Side-chain substitutions in a minibinder against a FAS1 domain

The target was a bacterial FAS1 domain-containing protein.

Target sequence: MAAVKAADLVATLQSAGPFTVFAPTNAAFGKLPAGTVETLVKPENKSMLAKILTYHVVAGNFNAGAVVKAIKDGGGKATLKTVSGGSIVASLENGKVVLTDENGRVATVVAADLNASNGVIHVVDAVVLPK

Starting sequence of the 68-residue minibinder: MSKREELNYLKSEFKKMDKKEKGRLLMRLFNMSVELVRFGKMDDEEDKKIFKEIIELMDEVMDDLINN

Modelled complex:
């Protein structure tokens, strides 16, 4: 069943959607320890890198309005289930959506609602990591 | 078209795209990064370089969409 956990993430993203992607900037990747990206791109780490990338994807159209509504309906927090299976907690800080990953790391949405025909992209200032 | 050729084309042409096309490009670039990890030879220096260039181009497209 280990091969099934690496199920084709490409096929998931190729489906009709809609999808919400929290896309980290190049600077966000730069906040990772030096050499981290180079290590993650090694063949032995490809399942981990794929898990990290798809942890940034939520099925459905969670545009900024929908995320803010979910946060308010949840009493200040909303839990978003990611494509990789883990969850991200969304909250509001100074009027911005803040994501807290399963390790307690925080990423801030710095630009929201970059619309694509099959979903929406939100730009984040840090890489979020699944447990 | 090779991954290198496609990437070079997109780098030169994305600014001519409208906002909808740029959004689709951004989603495509993200998918390409996943495909490269899944199906590329990540012990190949060219594929590692292409991965980093995909991330850099995503950053350029995001900046362009934000700033118009």
């Amino acid at each position: 069943m280990a091969a099934v956990k690496a199920a084709d993430l490409v096929a998931t993203l190729q489906s009709a959607g809609p999808f919400t992607v929290f896309a980290p900037t190049n600077a966000a990747f730069g906040k990772l320890p030096a050499g981290t990206v180079e290590t993650l791109v090694k063949p032995e780490n490809k399942s981990m890198l794929a898990k990290i990338l798809t942890y940034h994807v939520v099925a459905g159209n969670f545009n900024a309005g929908a995320v803010v509504k979910a946060i308010k309906d949840g009493g200040g927090k909303a839990t978003l289930k990611t494509v990789s299976g883990g969850s991200i907690v969304a909250s509001l800080e100074n009027g911005k959506v803040v994501l807290t990953d399963e390790n307690g790391r925080v990423a801030t949405v710095v630009a929201a609602d970059l619309n694509a025909s099959n979903g929406v992209i939100h730009v984040v200032d840090a890489v979020v990591l699944p447990k | 078209m090779s991954k290198r050729e496609e990437l070079n084309y997109l780098k030169s042409e994305f600014k001519k795209m409208d906002k909808k096309e740029k959004g689709r490009l951004l989603m495509r670039l993200f998918n390409m990064s996943v495909e490269l990890v899944r199906f590329g030879k990540m012990d190949d220096e060219e594929d590692k370089k292409i991965f980093k260039e995909i991330i850099e181009l995503m950053d350029e497209v995001m900046d362009d969409l934000i700033n118009n």

All structures here were computer models, and all effects on binding were predicted from those models rather than measured.

The predicted affinity conferred by L65->I, in the binder's third helix, about equaled that of the starting design. The substitution only moved the branch point of a hydrophobic side chain, and neither version could be placed reliably on the target. The starting design remained the template, meaning the best design so far, on which the next step was built.

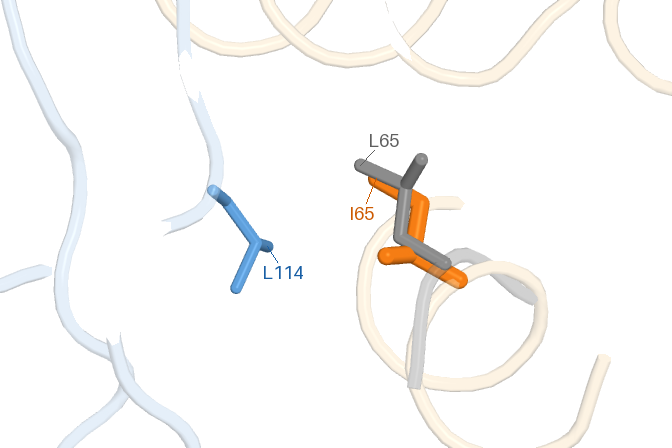
Binder substitution L65->I is shown with target L114, with the old side chain in gray, the new one in orange and the target residue in blue. Throughout, dashed lines are the polar contacts of just the one model drawn; the text goes by what most predictions agree on, which may be fewer bonds.

The computed effect of I55->F, also in helix 3, was favorable to binding. The binder now took up a well-defined position, with its new ring against target F29 and L53. A larger, aromatic side chain plausibly reached across this hydrophobic patch and helped settle a design that had little else anchoring it. F55 was carried forward into the template.

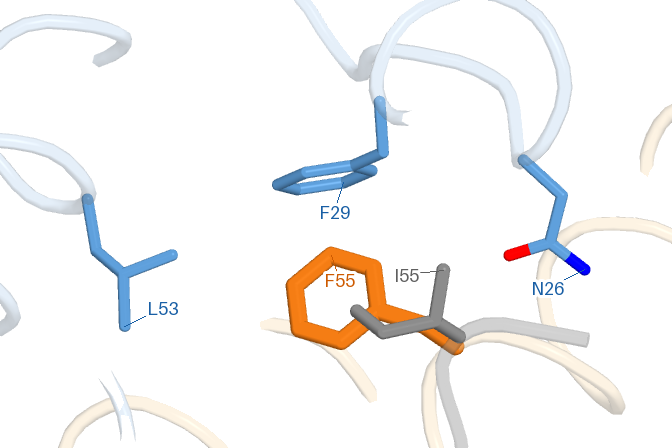
Binder I55->F is shown with target N26, F29 and L53.

Next came D59->N in helix 3, and the result was predicted to bind more loosely than the template. The aspartate had rested against target T25 and N26 and hydrogen-bonded to the N26 backbone, whereas the asparagine variant had no dependable placement. The two side chains are nearly the same size, so the charged carboxylate may simply have been the better hydrogen-bond acceptor.

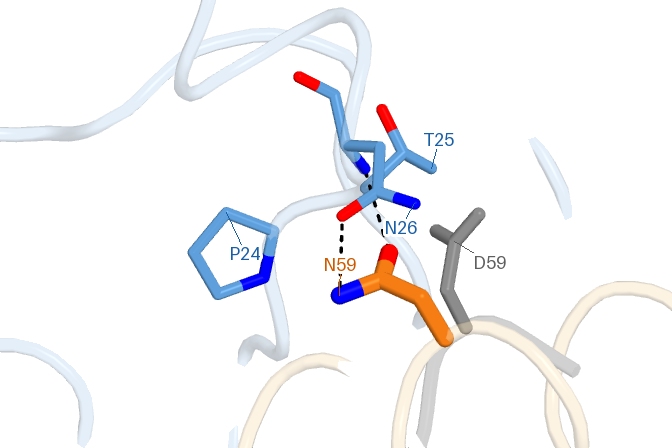
Binder D59->N is shown with target P24, T25 and N26.

The modelled affinity with M27->I, in helix 2, roughly matched the template's. Methionine had reached target V21, A116, G119 and I121, while the shorter, branched isoleucine met N118 and I121. The site apparently tolerated another hydrophobic shape, but with nothing gained, the template kept M27.

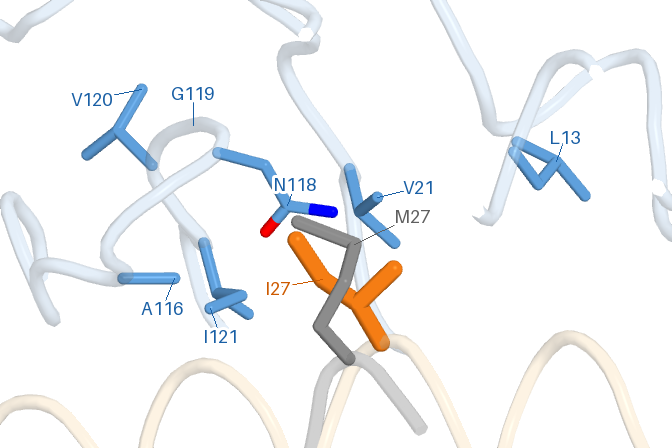
Binder M27->I is shown with target residues including V21, A116, N118, G119 and I121.

The predicted effect of F30->R, in helix 2, was severely detrimental. Phenylalanine had sat against target V21, L53 and V57, and with arginine the binder lost its defined position. Those aliphatic side chains offer nothing to compensate for burying a charge, which probably compounded the loss of the ring.

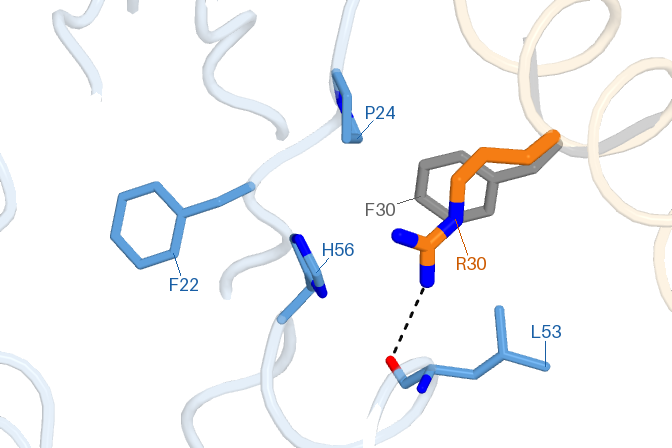
Binder F30->R is shown with target F22, P24, L53 and H56, with the old binder laid onto the new pose.

The next step tested D43->T, in the loop between helices 2 and 3, and this binder was expected to be about as tight as the template. Either side chain lay against target P43, suggesting that the contact did not need a charge. Binder R24 also picked up target N118, and binder M27 picked up target F19, without a net benefit. The template was unchanged.

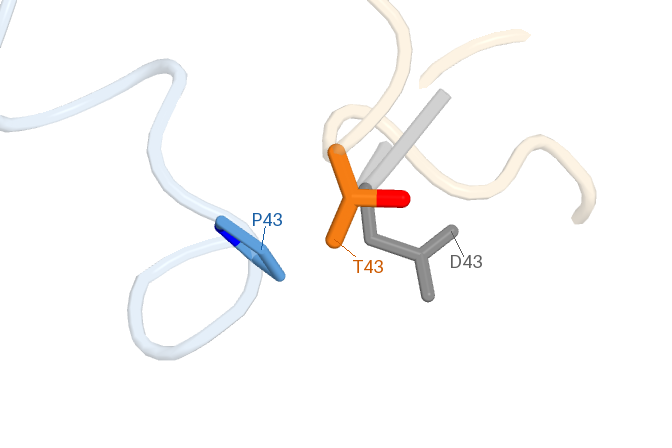
Binder D43->T is shown with target P43.

The predicted affinity conferred by E6->L/L26->Y/R28->Q/R38->G trailed that of the template. Binder E6 in helix 1 and R28 in helix 2 had made no consistent contact. Also in helix 2, L26 had leaned on target I121, and R38 had grazed target K46, A50 and T54. The variant's position on the target was uncertain. Tyrosine may have crowded its site, or glycine may have weakened the helix, but the step did not separate these possibilities.

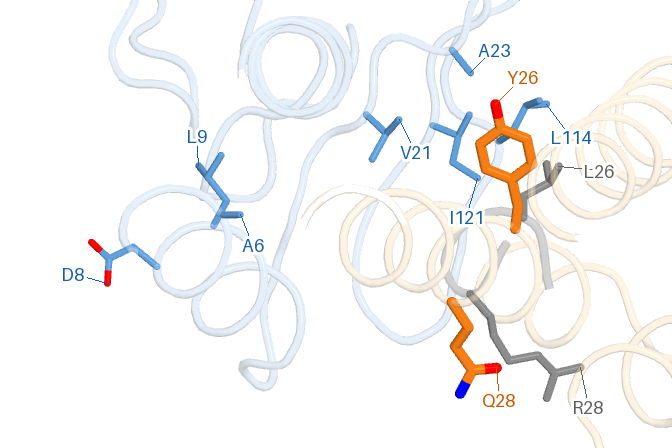
Binder L26->Y/R28->Q is shown with target residues including L9, V21, L114 and I121.

The computed effect of R28->L/E56->D/D59->L/I66->V was strongly detrimental, and no reliable binding arrangement emerged. Binder R28 had lacked a regular partner. In helix 3, E56 had brushed target N26, D59 had bonded to that residue's backbone, and I66 had contacted target A111. A leucine side chain cannot accept a hydrogen bond, so D59->L was a reasonable suspect given the asparagine result, though the other substitutions could have contributed.

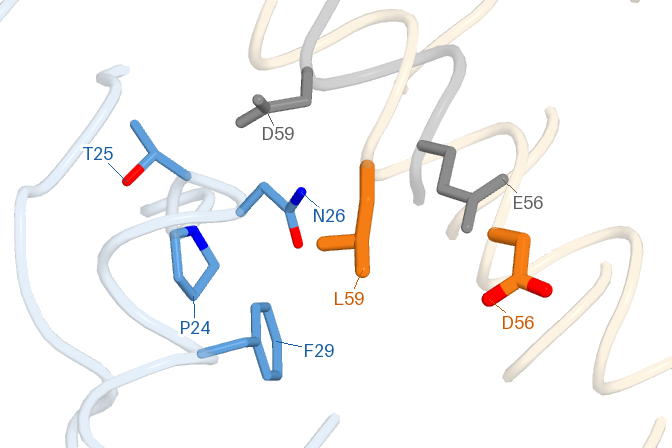
Binder E56->D/D59->L is shown with target P24, T25, N26 and F29.

F30->V was evaluated next, and it gave a far looser predicted binder than the template. The ring's packing on target V21, L53 and V57 gave way to a complex too uncertain to interpret. Valine is hydrophobic, so avoiding a charge was evidently not enough. The site seemed to require the ring's bulk and reach as well.

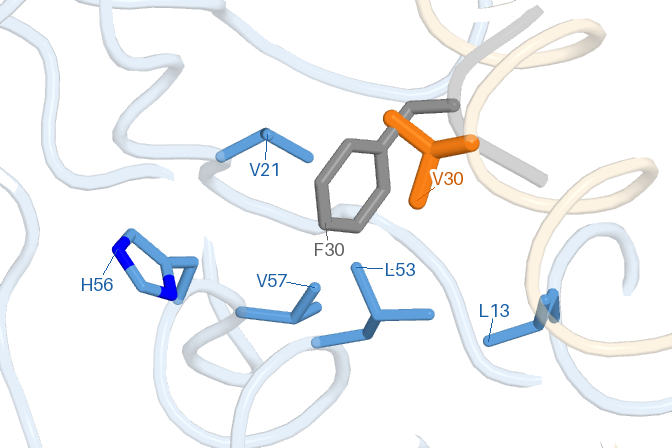
Binder F30->V is shown with target L13, V21, L53, H56 and V57.

The modelled affinity with V34->A fell far below the template's. This valine, one turn along helix 2 from binder F30, had covered target L53 and T54. With alanine the binder no longer docked convincingly. Alanine generally suits helices better than valine does, so the likelier cause was a gap in the hydrophobic packing.

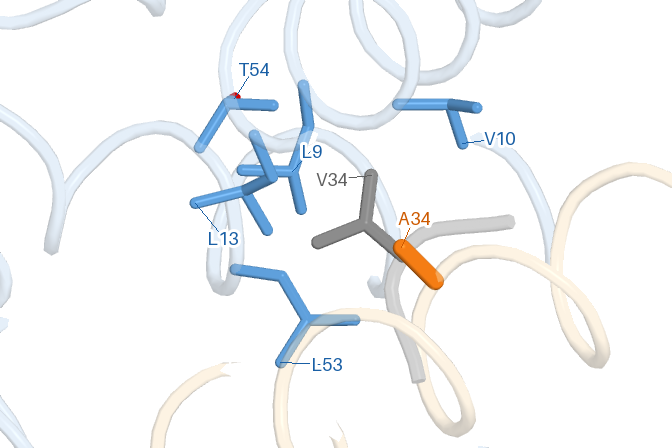
Binder V34->A is shown with target L9, V10, L13, L53 and T54.

The predicted effect of R24->D, in helix 2, was strongly favorable. Arginine had merely rested against S117, in a target loop. Aspartate kept that contact and hydrogen-bonded to both the serine's backbone and its side chain. Binder K20 also came against target S117, while binder E35 lost its packing on target V10. A short carboxylate can accept hydrogen bonds from a backbone amide and a hydroxyl with little loss of flexibility, which probably pinned this part of the helix. D24 joined F55 in the template.

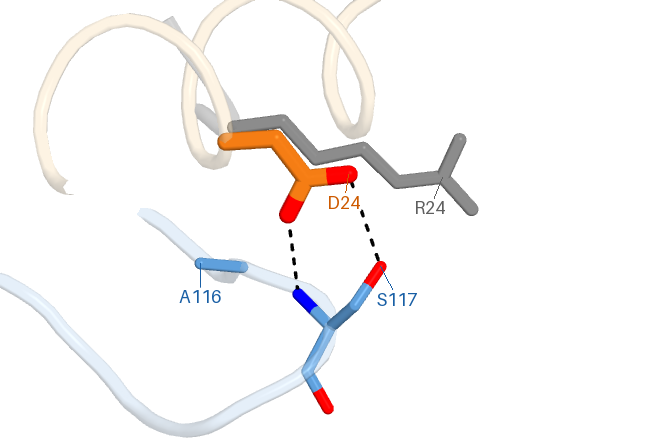
Binder R24->D is shown with target A116 and S117.

R28->L was then tried alone, and the resulting binder was computed to be about as tight as the new template. Leucine reached target V10, where arginine had held no lasting contact, but binder D43 came away from target P43. The changes may have offset each other, and the template retained R28.

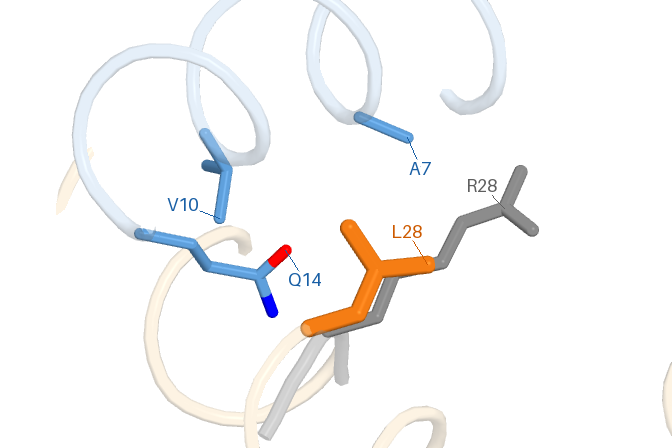
Binder R28->L is shown with target A7, V10 and Q14.

The expected affinity conferred by M62->I, in helix 3, was level with the template's. Methionine had spanned target T25 and V123, and isoleucine kept only V123. Binder D59 gained a hydrogen bond to target N26, while binder F51 lost contact with target L53. This looked like a reshuffling of comparable interactions, and it was not carried forward.

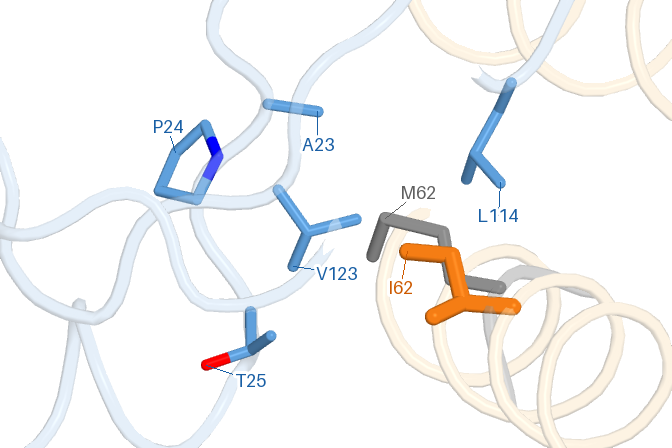
Binder M62->I is shown with target A23, P24, T25, L114 and V123.

The modelled effect of E35->N, in helix 2, was neutral. Both side chains only skimmed target V10, and a new contact between binder N31 and target Q14 brought no clear advantage. The charge at this peripheral position seemed unimportant, and the template stayed as it was.

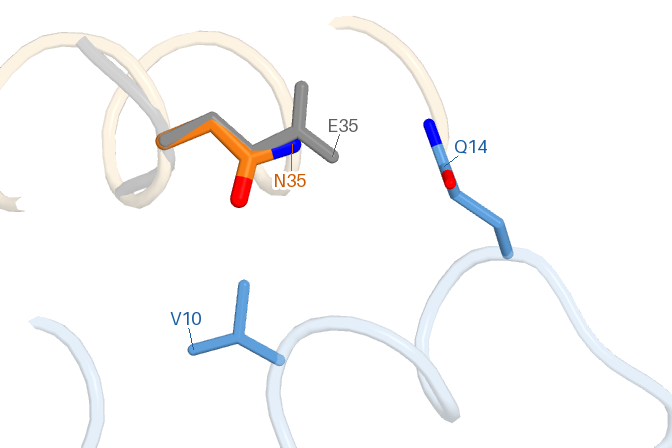
Binder E35->N is shown with target V10 and Q14.

The reversion F55->I came next, and it was predicted to bind about as tightly as the template. Isoleucine held target F29 but lost L53, and binder M62 shifted from target T25 to A23. The ring's earlier advantage therefore depended on context. With binder D24 now anchoring helix 2, the extra reach may have mattered less. F55 stayed in the template.

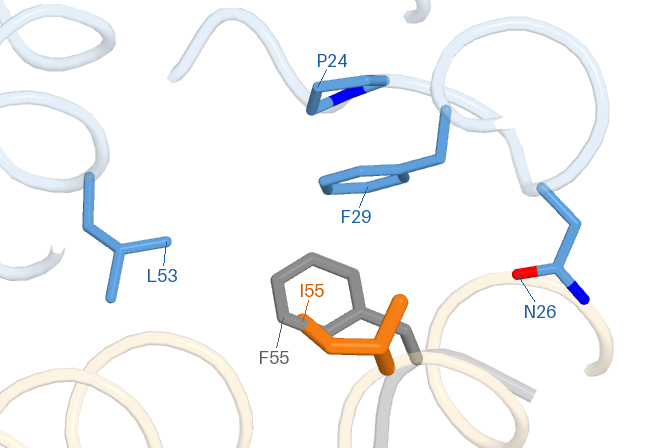
Binder F55->I is shown with target P24, N26, F29 and L53.

The predicted affinity conferred by R38->K/K52->F/E56->D/L57->F exceeded that of the template. In helix 2, K38 lay against target A50, as the arginine had. In helix 3, F52 packed against target V37 and V41, where lysine had found no regular partner. Binder D56 turned a glancing contact with target N26 into a hydrogen bond, and binder D59 gained a bond to the same residue. Binder position 57 had no consistent contact before or after. The added hydrophobic packing and polar bonds were both plausible contributors, but no single substitution could be credited. All four entered the template.

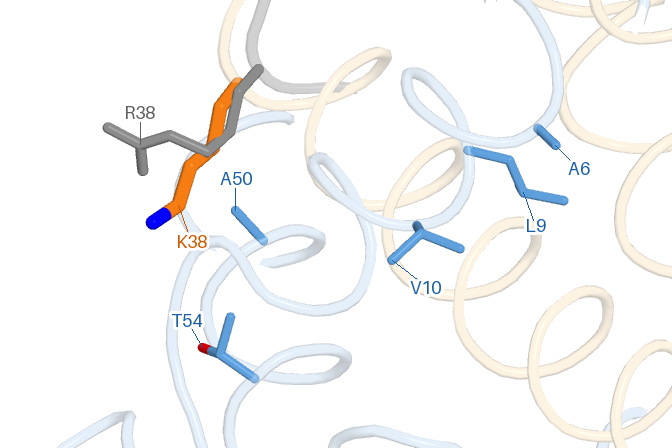
Binder R38->K is shown with target A6, L9, V10, A50 and T54.

The computed effect of F30->S on binding was detrimental. The small, polar serine scarcely reached target V21 and gave up L53 and V57. Binder M27 added contacts with target F19 and V120, and binder M62 moved from target T25 to A23. Binder D59 lost its packing on target T25 and its recently gained bond to N26. The complex remained well defined this time, perhaps because of the added anchors, but the missing ring again seemed to leave the hydrophobic patch unfilled.

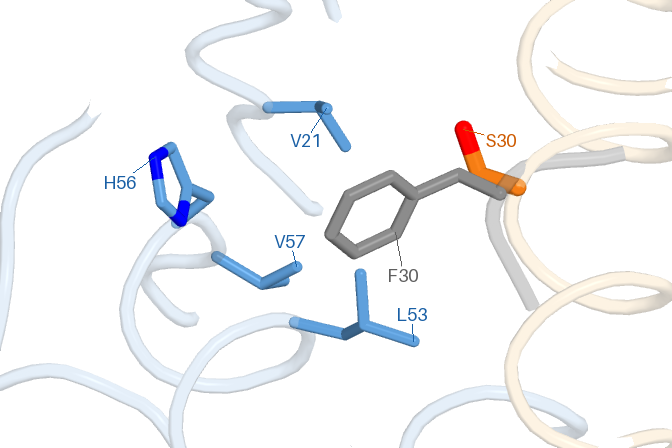
Binder F30->S is shown with target V21, L53, H56 and V57.

The following step evaluated D56->S, and the modelled binder was about as tight as the template. Serine still hydrogen-bonded to target N26, although binder D59 lost a bond to that residue. A short polar side chain appeared sufficient at binder position 56, with or without a charge. D56 was retained.

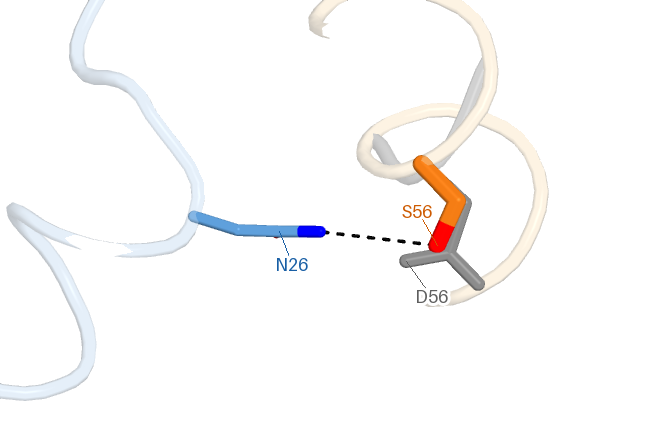
Binder D56->S is shown with target N26.

The predicted affinity with D24->Y/R28->L/N31->E/F52->K lagged far behind the template's. Binder Y24 lay against target N118, giving up the aspartate's contact with target L13 and its hydrogen bonds to S117. Binder R28 had by now settled against target L9, T12 and L13, whereas leucine only grazed target V10. Binder E31 reached target L13, where asparagine had made no lasting contact, and binder K52 lost the ring's packing on target V37 and V41. Losing a polar anchor and a hydrophobic contact together could explain the drop, though each substitution's share was unknown.

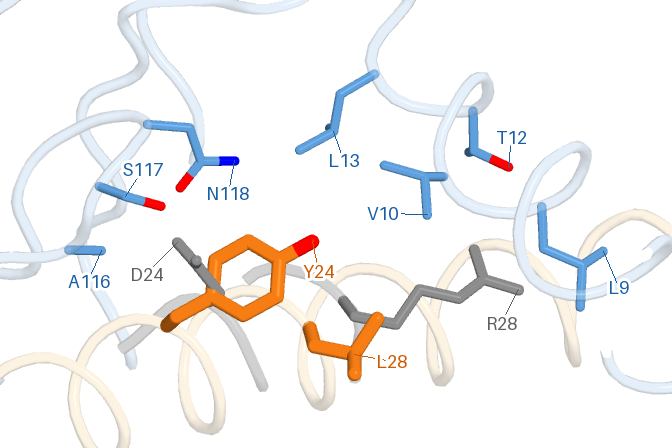
Binder D24->Y/R28->L is shown with target residues including L9, V10, T12, L13, S117 and N118.

The best design overall carried R24->D/R38->K/K52->F/I55->F/E56->D/L57->F. It had a confidently modelled interface and was predicted to bind far better than the starting design.

Final sequence: MSKREELNYLKSEFKKMDKKEKGDLLMRLFNMSVELVKFGKMDDEEDKKIFFEIFDFMDEVMDDLINN

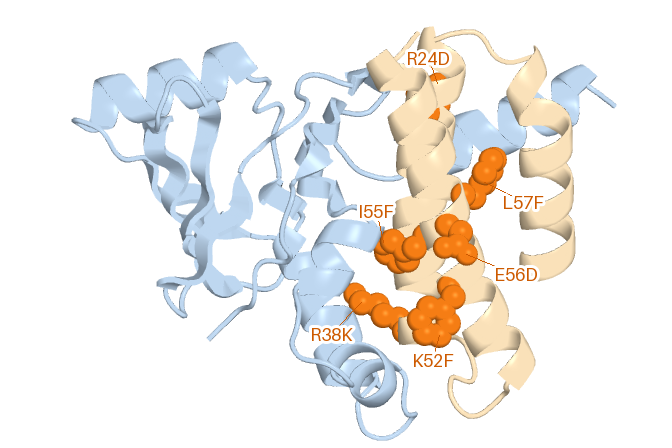
The whole final complex is shown with the target in pale blue, the binder in pale orange and the side chains that differ from the start as orange spheres.

Taken together, the predictions favored a hydrophobic face on binder helices 2 and 3, flanked by short hydrogen-bonding side chains. At its center were the ring of binder F30, on target V21, L53 and V57, and binder V34, on target L53 and T54. The preferred polar anchors were aspartates at binder position 24, facing target S117, and position 59, facing target T25 and N26. Phenylalanine at binder position 55 helped early, although isoleucine served equally well later. Binder F52, on target V37 and V41, and a short polar residue at binder position 56 also belonged to the favored design, but their benefit was seen only within a combined change.

The models tolerated isoleucine at binder positions 27 and 62 and the loss of charge at 35, 43 and 56. They argued against a smaller or charged side chain at binder position 30, trimming position 34 to alanine, replacing the carboxylate at 59 even with an amide, and putting a bulky residue in place of the aspartate at 24.